# Substitutions in a minibinder against a VOC domain-containing protein

The target is a VOC domain-containing protein from Paenibacillaceae.

Target sequence: MTSKEVNVATQSFEIKKVINCCIPVVNVKESAEWYVKHLGCKYEGELTEDHTFLRLSSGPDLDLIRVDEVKQLSQNGWVIPVINFHCDDAKALHKHLKENGVLIEEIVDHSWVGFSFEMYDLNGNKIIVWQANF

Starting binder sequence: SLFEFLDENYDAEELEKIRQLLIKIGKEIYEAMKADPSVSDSEAIRFFQILFWVLTTINSMIRQKEKEAQ

Backbone model:
Amino acid sequence: MTSKEVNVATQSFEIKKVINCCIPVVNVKESAEWYVKHLGCKYEGELTEDHTFLRLSSGPDLDLIRVDEVKQLSQNGWVIPVINFHCDDAKALHKHLKENGVLIEEIVDHSWVGFSFEMYDLNGNKIIVWQANF
Amino acid sequence: SLFEFLDENYDAEELEKIRQLLIKIGKEIYEAMKADPSVSDSEAIRFFQILFWVLTTINSMIRQKEKEAQ
């Protein structure tokens, strides 16, 4: 019995990577324009009334999927974000978003850990943005 | 759950003190992990990510409690 046989067996059950992250939206075109304009996403492939992919500089694509109504999930006194993003400069991004009328909460200083802030997309989906200082 | 317990037992001011305590203690732990040759970089990064998630969630709870007190 060899270690290669054990490794092959365990590899057959592995999830490899995230293909895309689904975000519910009520209007695909308007929402895609919002994400491109405010968060610097890029169009990727066909935009239809039912969905579109948006590309980030790294990681999986977003998949904006049409729904009739966006509903927030909440638990224990807080709303669960649909996604957390990383950025290189939270203070600059926060200022930019606020100046452009995005619904955004105060920036939070976590000292040596970094900065974060909460924001909402066009549809009321909660998003948290992190700047990690590592 | 941890967040259910925190929500039920602490107000916004107390949660802010807990957030600050976790920042302080977390730094000591992270620096010890980075200095320990038996701890991989990925293990230290995982600790950092978990800490960040806990801190941001506590802050969300604080903001909700502040809104409800208004």

All structures and binding effects here are computational predictions, not experimental measurements.

## Design 1: Arg19 to Asn, Thr57 to Lys, Met61 to Tyr

With these substitutions, the binder likely ranks below the starting sequence, which remains the current lead. On binder helix 2, Arg19 hydrogen-bonds to the target's His110 and Asp109 backbone, and the shorter Asn keeps neither bond. On helix 3, Lys57 still lies against target Trp78, but Tyr61 gives up that contact. Either loss could contribute.

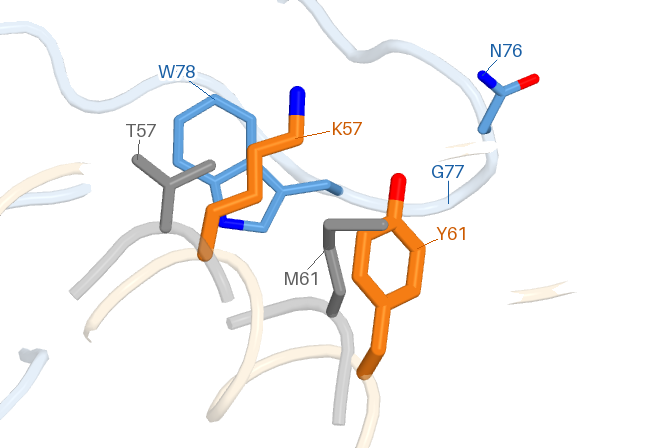
Met61 to Tyr and Thr57 to Lys, with old side chains in gray, new ones in orange, and target Asn76, Gly77 and Trp78 in blue. These views use one predicted model apiece and draw its polar contacts as dashes; the text counts only contacts that most of the models share.

## Design 2: Glu4 to Thr, Arg19 to Val, Phe52 to Glu

For this variant, predicted affinity declines sharply, and no reliable bound arrangement emerges. In the current lead, Phe52 nestles among target residues including His110, Val113 and Trp130. Burying a carboxylate on that largely nonpolar surface is probably costly, though its effect cannot be separated from the other substitutions.

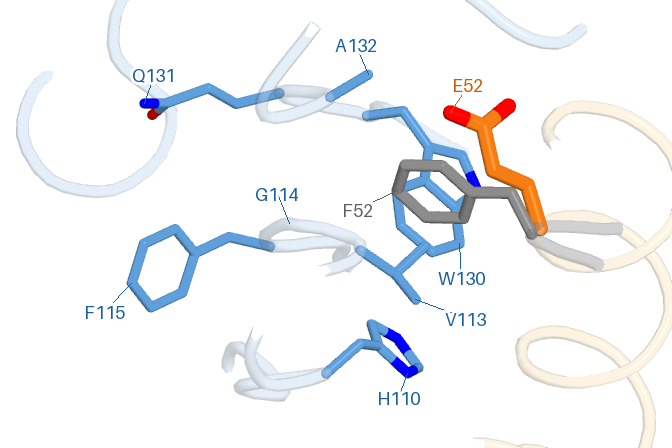
Phe52 to Glu, with target residues including His110, Val113 and Trp130.

## Design 3: Lys27 to Gln, Gln49 to Asn, Leu51 to Tyr

As a result of these substitutions, computed affinity decreases greatly. The binder's Lys27 and Leu51 originally rest against target Trp112, with Leu51 also meeting Val113, while Gln49 only grazes target Trp130. A bulky Tyr may not fit where Leu does, but the variant's placement is too uncertain to tell.

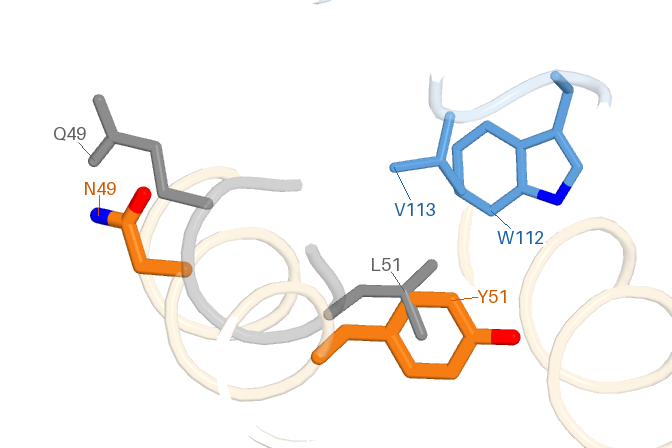
Leu51 to Tyr and Gln49 to Asn, with target Trp112 and Val113.

## Design 4: Phe3 to Gln, Ile23 to Gln, Phe52 to Leu

Given these substitutions, binding is expected to be much diminished. The binder's Gln3 stays peripheral, and Gln23 keeps the contacts of Ile while adding a hydrogen bond to target His110. Leu52, however, retains only target Trp130 from the broad patch that Phe covers. Losing the aromatic ring is the likeliest cause, although binder Thr57 and Ser60 also lose contacts.

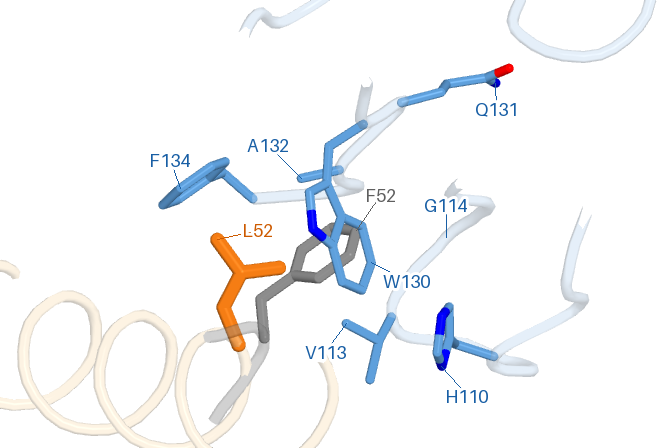
Phe52 to Leu, with target residues including His110, Val113, Trp130 and Ala132.

## Design 5: Gln64 to Leu

The Gln64 to Leu substitution is predicted to be about neutral for affinity and is not kept. Both side chains lie against target Gly77, suggesting that the amide of Gln contributes little here.

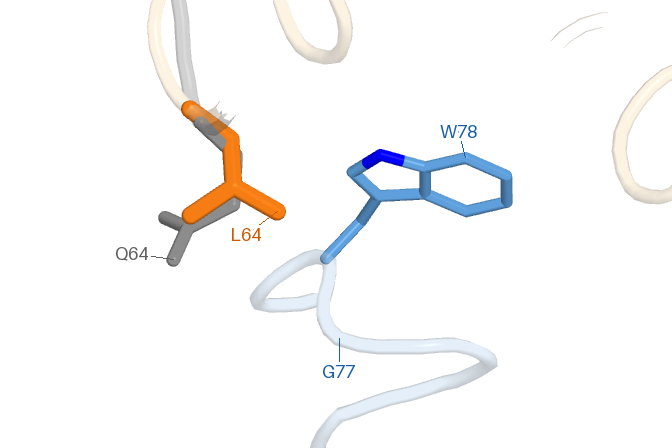
Gln64 to Leu beside target Gly77 and Trp78.

## Design 6: Arg63 to Lys

With Arg63 to Lys, the binder likely ranks alongside the current lead, which stays unchanged. Arg skims the target from Glu105 to Val108, while Lys brushes Glu106 and Glu118. Both offer a loosely placed positive charge to an acidic region, which may explain the tie.

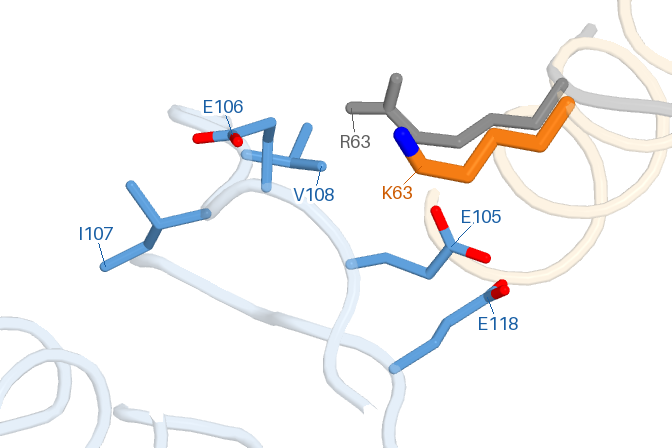
Arg63 to Lys, with target Glu105 through Val108 and Glu118.

## Design 7: Asp7 to Glu, Gly26 to Asn, Leu55 to Ala

For this variant, modelled affinity declines steeply, and the binder cannot be placed with confidence. In the current lead, Leu55 covers target His110 and Val113, Gly26 sits close to target Trp112, and Asp7 meets target Asn76. Ala may leave a cavity, or Asn may crowd the tryptophan, but neither possibility is tested alone.

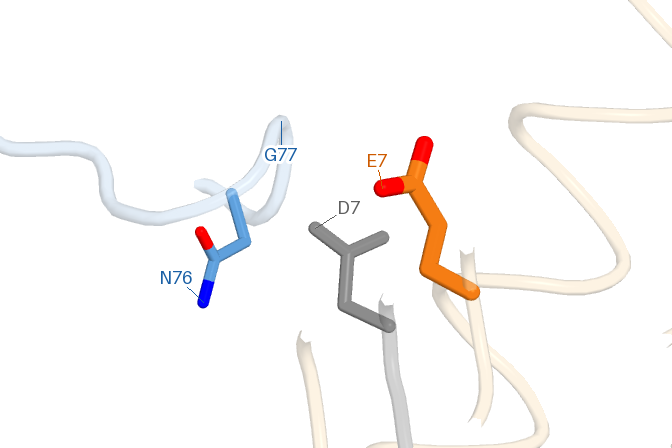
Asp7 to Glu, with target Asn76 and Gly77.

## Design 8: Ser60 to Lys

As a result of Ser60 to Lys, predicted affinity decreases. Ser hydrogen-bonds to target Glu118 and Lys126, whereas Lys keeps only the contact with target Trp78. Nearby, binder Thr57 and Gln64 lose their packing. A long, positive side chain may fit poorly here, especially beside the target's own lysine.

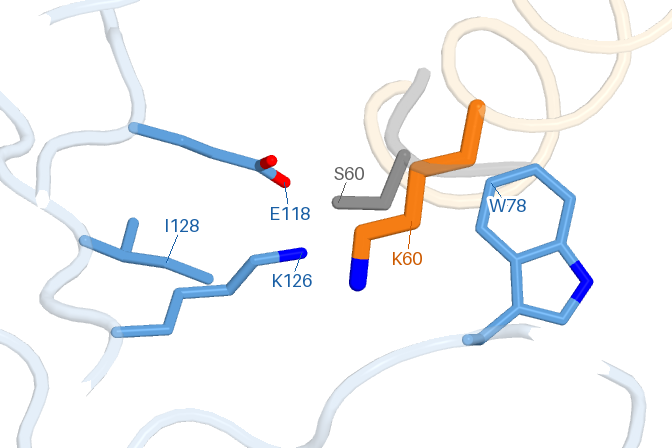
Ser60 to Lys among target Trp78, Glu118, Lys126 and Ile128.

## Design 9: Phe3 to Tyr, Ile23 to Val, Gln64 to Met

Given these substitutions, weaker binding is expected. The binder's Tyr3 gains a contact with target Gln75, and Met64 stays against target Gly77. Val23 preserves the backbone hydrogen bond to target Trp112 but no longer reaches His110. That loss suggests that the extra carbon of Ile fills useful space.

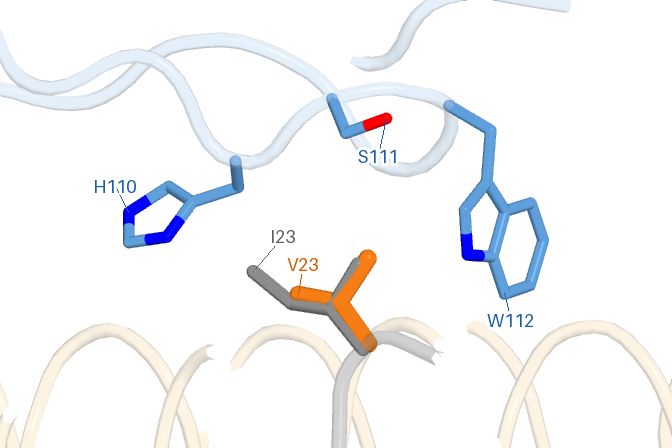
Ile23 to Val, with target His110, Ser111 and Trp112.

## Design 10: Arg19 to Val

The Arg19 to Val substitution reduces computed affinity for the target. The Val side chain cannot hydrogen-bond to target His110 or the Asp109 backbone, and a new salt bridge from binder Arg63 to target Glu105 apparently does not compensate. This design isolates position 19, supporting the idea that losing Arg also hurts designs 1 and 2.

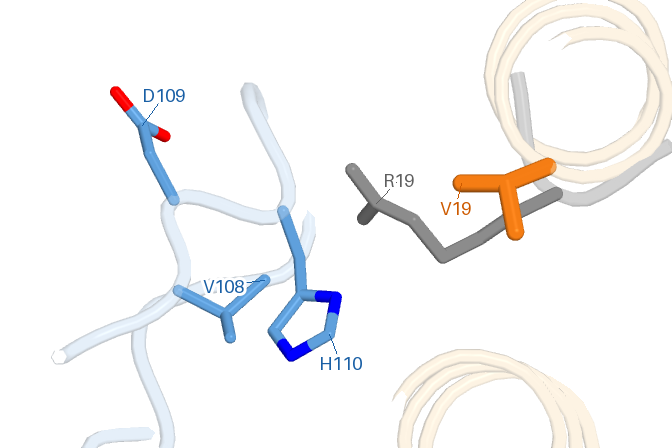
Arg19 to Val, with target Val108, Asp109 and His110.

## Design 11: Phe52 to Tyr

With Phe52 to Tyr, the binder likely ranks below the current lead. The ring still meets target Val113, Ser116 and Trp130, but leaves His110, Gly114, Gln131 and Ala132. The only chemical difference is a hydroxyl, so this site seems to have little tolerance for added length or polarity.

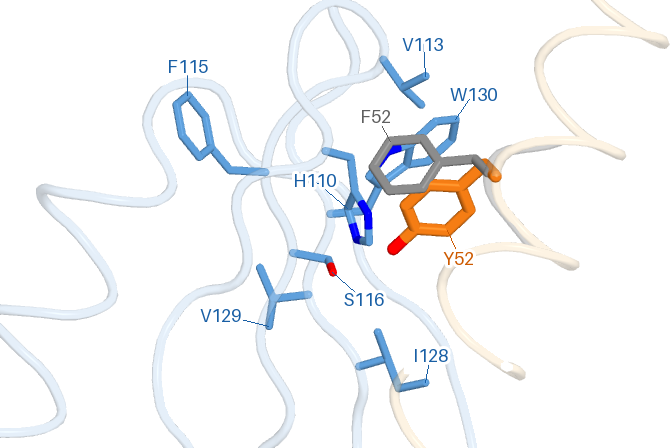
Phe52 to Tyr, with target residues including His110, Val113, Ser116 and Trp130.

## Design 12: Lys67 to Arg

For the Lys67 to Arg variant, predicted affinity holds steady, and Lys is retained. Either residue forms a salt bridge with target Glu105, so the charge probably matters more than the group carrying it.

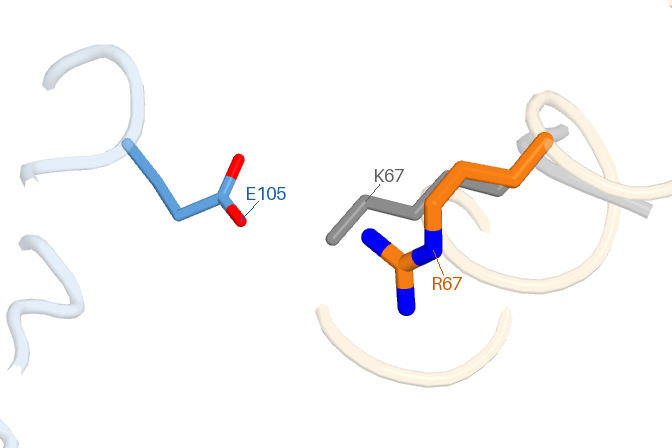
Lys67 to Arg opposite target Glu105.

## Design 13: Thr56 to Ser, Met61 to Leu, Arg63 to His

As a result of these substitutions, modelled affinity decreases. Binder positions 56 and 63 make only glancing contact before and after, while Leu61 loses the hold that Met has on target Trp78. Unchanged binder residues are affected too: Phe52 parts from target His110 and Ala132, and Thr57 from target Trp78. Several small losses may add up.

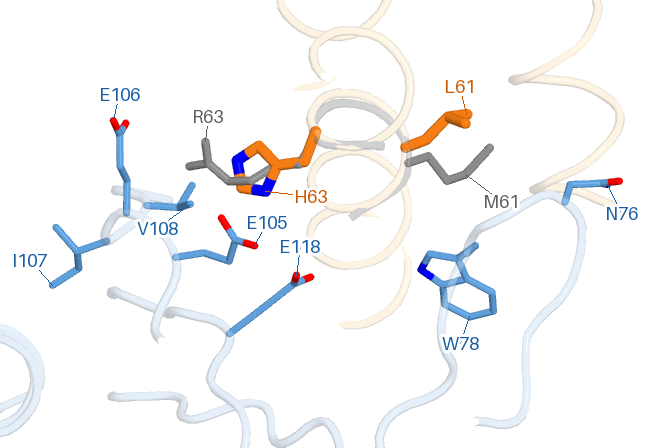
Arg63 to His and Met61 to Leu, with target residues including Trp78, Glu105 and Val108.

## Design 14: Phe48 to Tyr

Given Phe48 to Tyr, binding is expected to improve, and this design becomes the current lead. Tyr keeps the ring contacts with target Trp112, Val113, Ala132 and Phe134, adds Trp130, and hydrogen-bonds to the target backbone at Val113 and Asn133. Those bonds plausibly explain the gain. Compare binder position 52, where the same substitution is unfavorable: a hydroxyl seems to pay off when it finds partners without sacrificing packing.

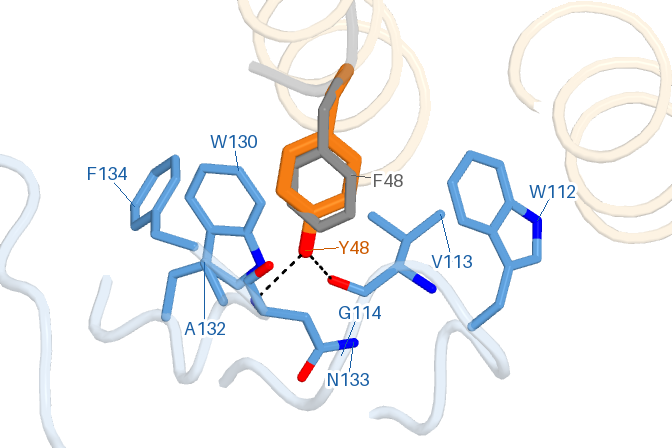
Phe48 to Tyr, with target residues including Trp112, Val113, Asn133 and Phe134.

## Design 15: Asp7 to Ser, Arg19 to Ala, Leu55 to Tyr

Together, these substitutions greatly reduce predicted affinity relative to the new lead, leaving no dependable bound structure. Binder Asp7 is marginal to the interface in that lead, so the other positions are likelier causes. Ala19 removes the group that bonds to target Asp109 and His110, and Tyr55 may crowd target His110 and Val113.

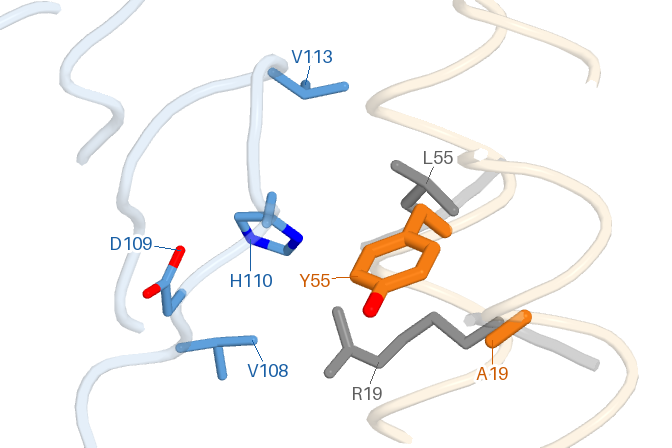
Leu55 to Tyr and Arg19 to Ala, with target Val108, Asp109, His110 and Val113.

## Design 16: Glu4 to His, Leu55 to Tyr, Met61 to Trp

With these substitutions, the binder likely ranks far below the current lead. Tyr55 still touches target His110 and Val113, but its binder neighbor Leu51 loses Val113, as though displaced by the larger ring. His4 also loses target Asn76, and Trp61 loses target Trp78. Every design altering Leu55 so far fares very poorly, though always with other substitutions present.

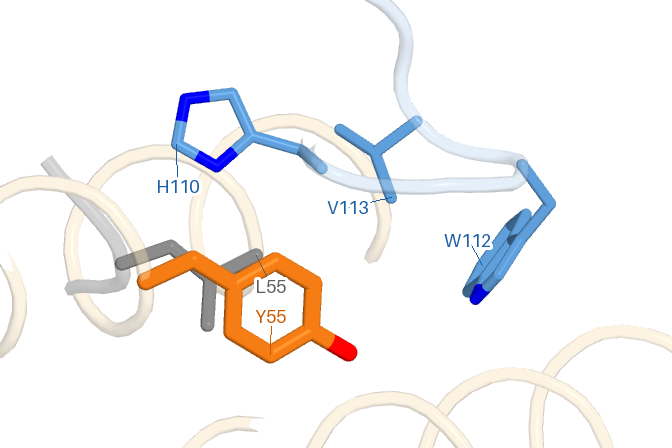
Leu55 to Tyr, with target His110, Trp112 and Val113.

## Design 17: Gln49 to Lys, Thr57 to Arg, Asn59 to Ala

For this variant, computed affinity improves, and all three substitutions join Tyr48 in the current lead. Lys49 keeps target Trp130 and adds Phe134, while Arg57 and Ala59 maintain the contacts with target Trp78 and Val108, respectively. Long, positive side chains can lie favorably across aromatic rings, and Ala suits a helix better than Asn, but no single substitution can be credited.

The gain comes even though binder Ser60 loses its hydrogen bonds and Met61 leaves target Trp78. Those contacts therefore appear dispensable, at least in this setting.

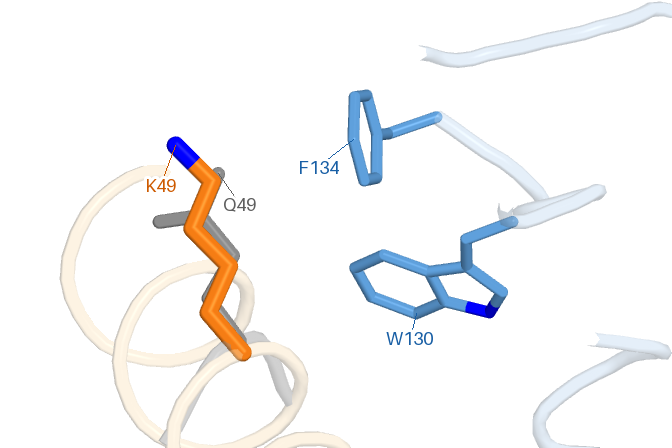
Gln49 to Lys, with target Trp130 and Phe134.

## Design 18: Lys27 to Leu, Tyr48 to Arg, Arg63 to Pro

As a result of these substitutions, predicted affinity decreases. Leu27 still meets target Trp112. Arg48 bonds to the target backbone at Trp112 and Val113 but gives up Trp130, Ala132 and Asn133. Pro63 removes the salt bridges that Arg now makes with target Glu105 and Glu118, and binder Lys67 loses its own. Proline may also distort helix 3, so both positions 48 and 63 are suspects.

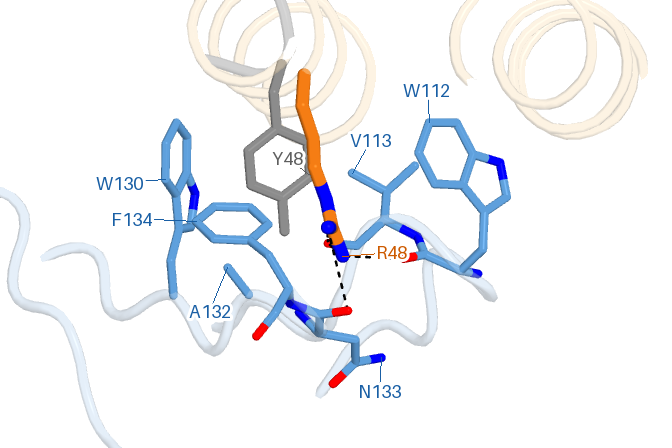
Tyr48 to Arg, with target residues including Trp112, Val113, Trp130 and Phe134.

## Design 19: Lys67 to Arg

The Lys67 to Arg substitution is again roughly neutral for modelled affinity and is not carried forward. The salt bridge to target Glu105 persists, and an added contact between binder Ile45 and target Phe134 brings no evident benefit.

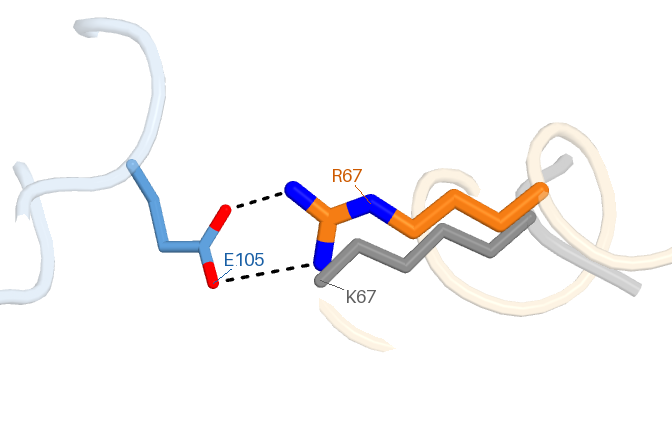
Lys67 to Arg, with target Glu105.

## The final design

Design 17 is the best overall, carrying Phe48 to Tyr, Gln49 to Lys, Thr57 to Arg and Asn59 to Ala. It is predicted to bind far better than the starting sequence, and its interface is modelled with confidence.

Final binder sequence: SLFEFLDENYDAEELEKIRQLLIKIGKEIYEAMKADPSVSDSEAIRFYKILFWVLTRIASMIRQKEKEAQ

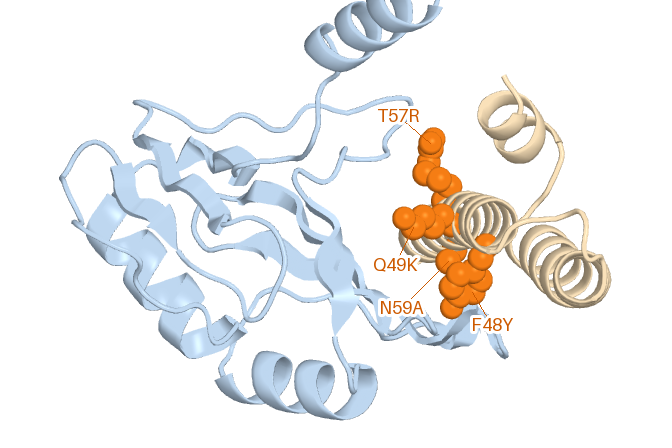
The whole final complex, with the target in pale blue, the binder in pale orange, and side chains that differ from the start as orange spheres.

## What this target wants from a binder

The predictions favor a closely fitted nonpolar core against target His110, Trp112, Val113 and Trp130. The binder supplies it with Phe52 and, on evidence from combined substitutions only, Ile23, Leu51 and Leu55. Beside that core, they favor side chains that hydrogen-bond to the target backbone: Arg19 and Tyr48, each supported by a single substitution.

Farther out, the favored binder places positive residues at 63 and 67 near target Glu105 and Glu118, with Lys and Arg performing alike where compared. Lys49 and Arg57 against target aromatic rings, together with a small Ala59, are favored as a set.

The predictions argue against replacing binder Phe52, even with Tyr, shortening Arg19, or putting Lys at 60. With less certainty, they also disfavor Tyr at 51, a much smaller or larger residue at 55, and Pro at 63.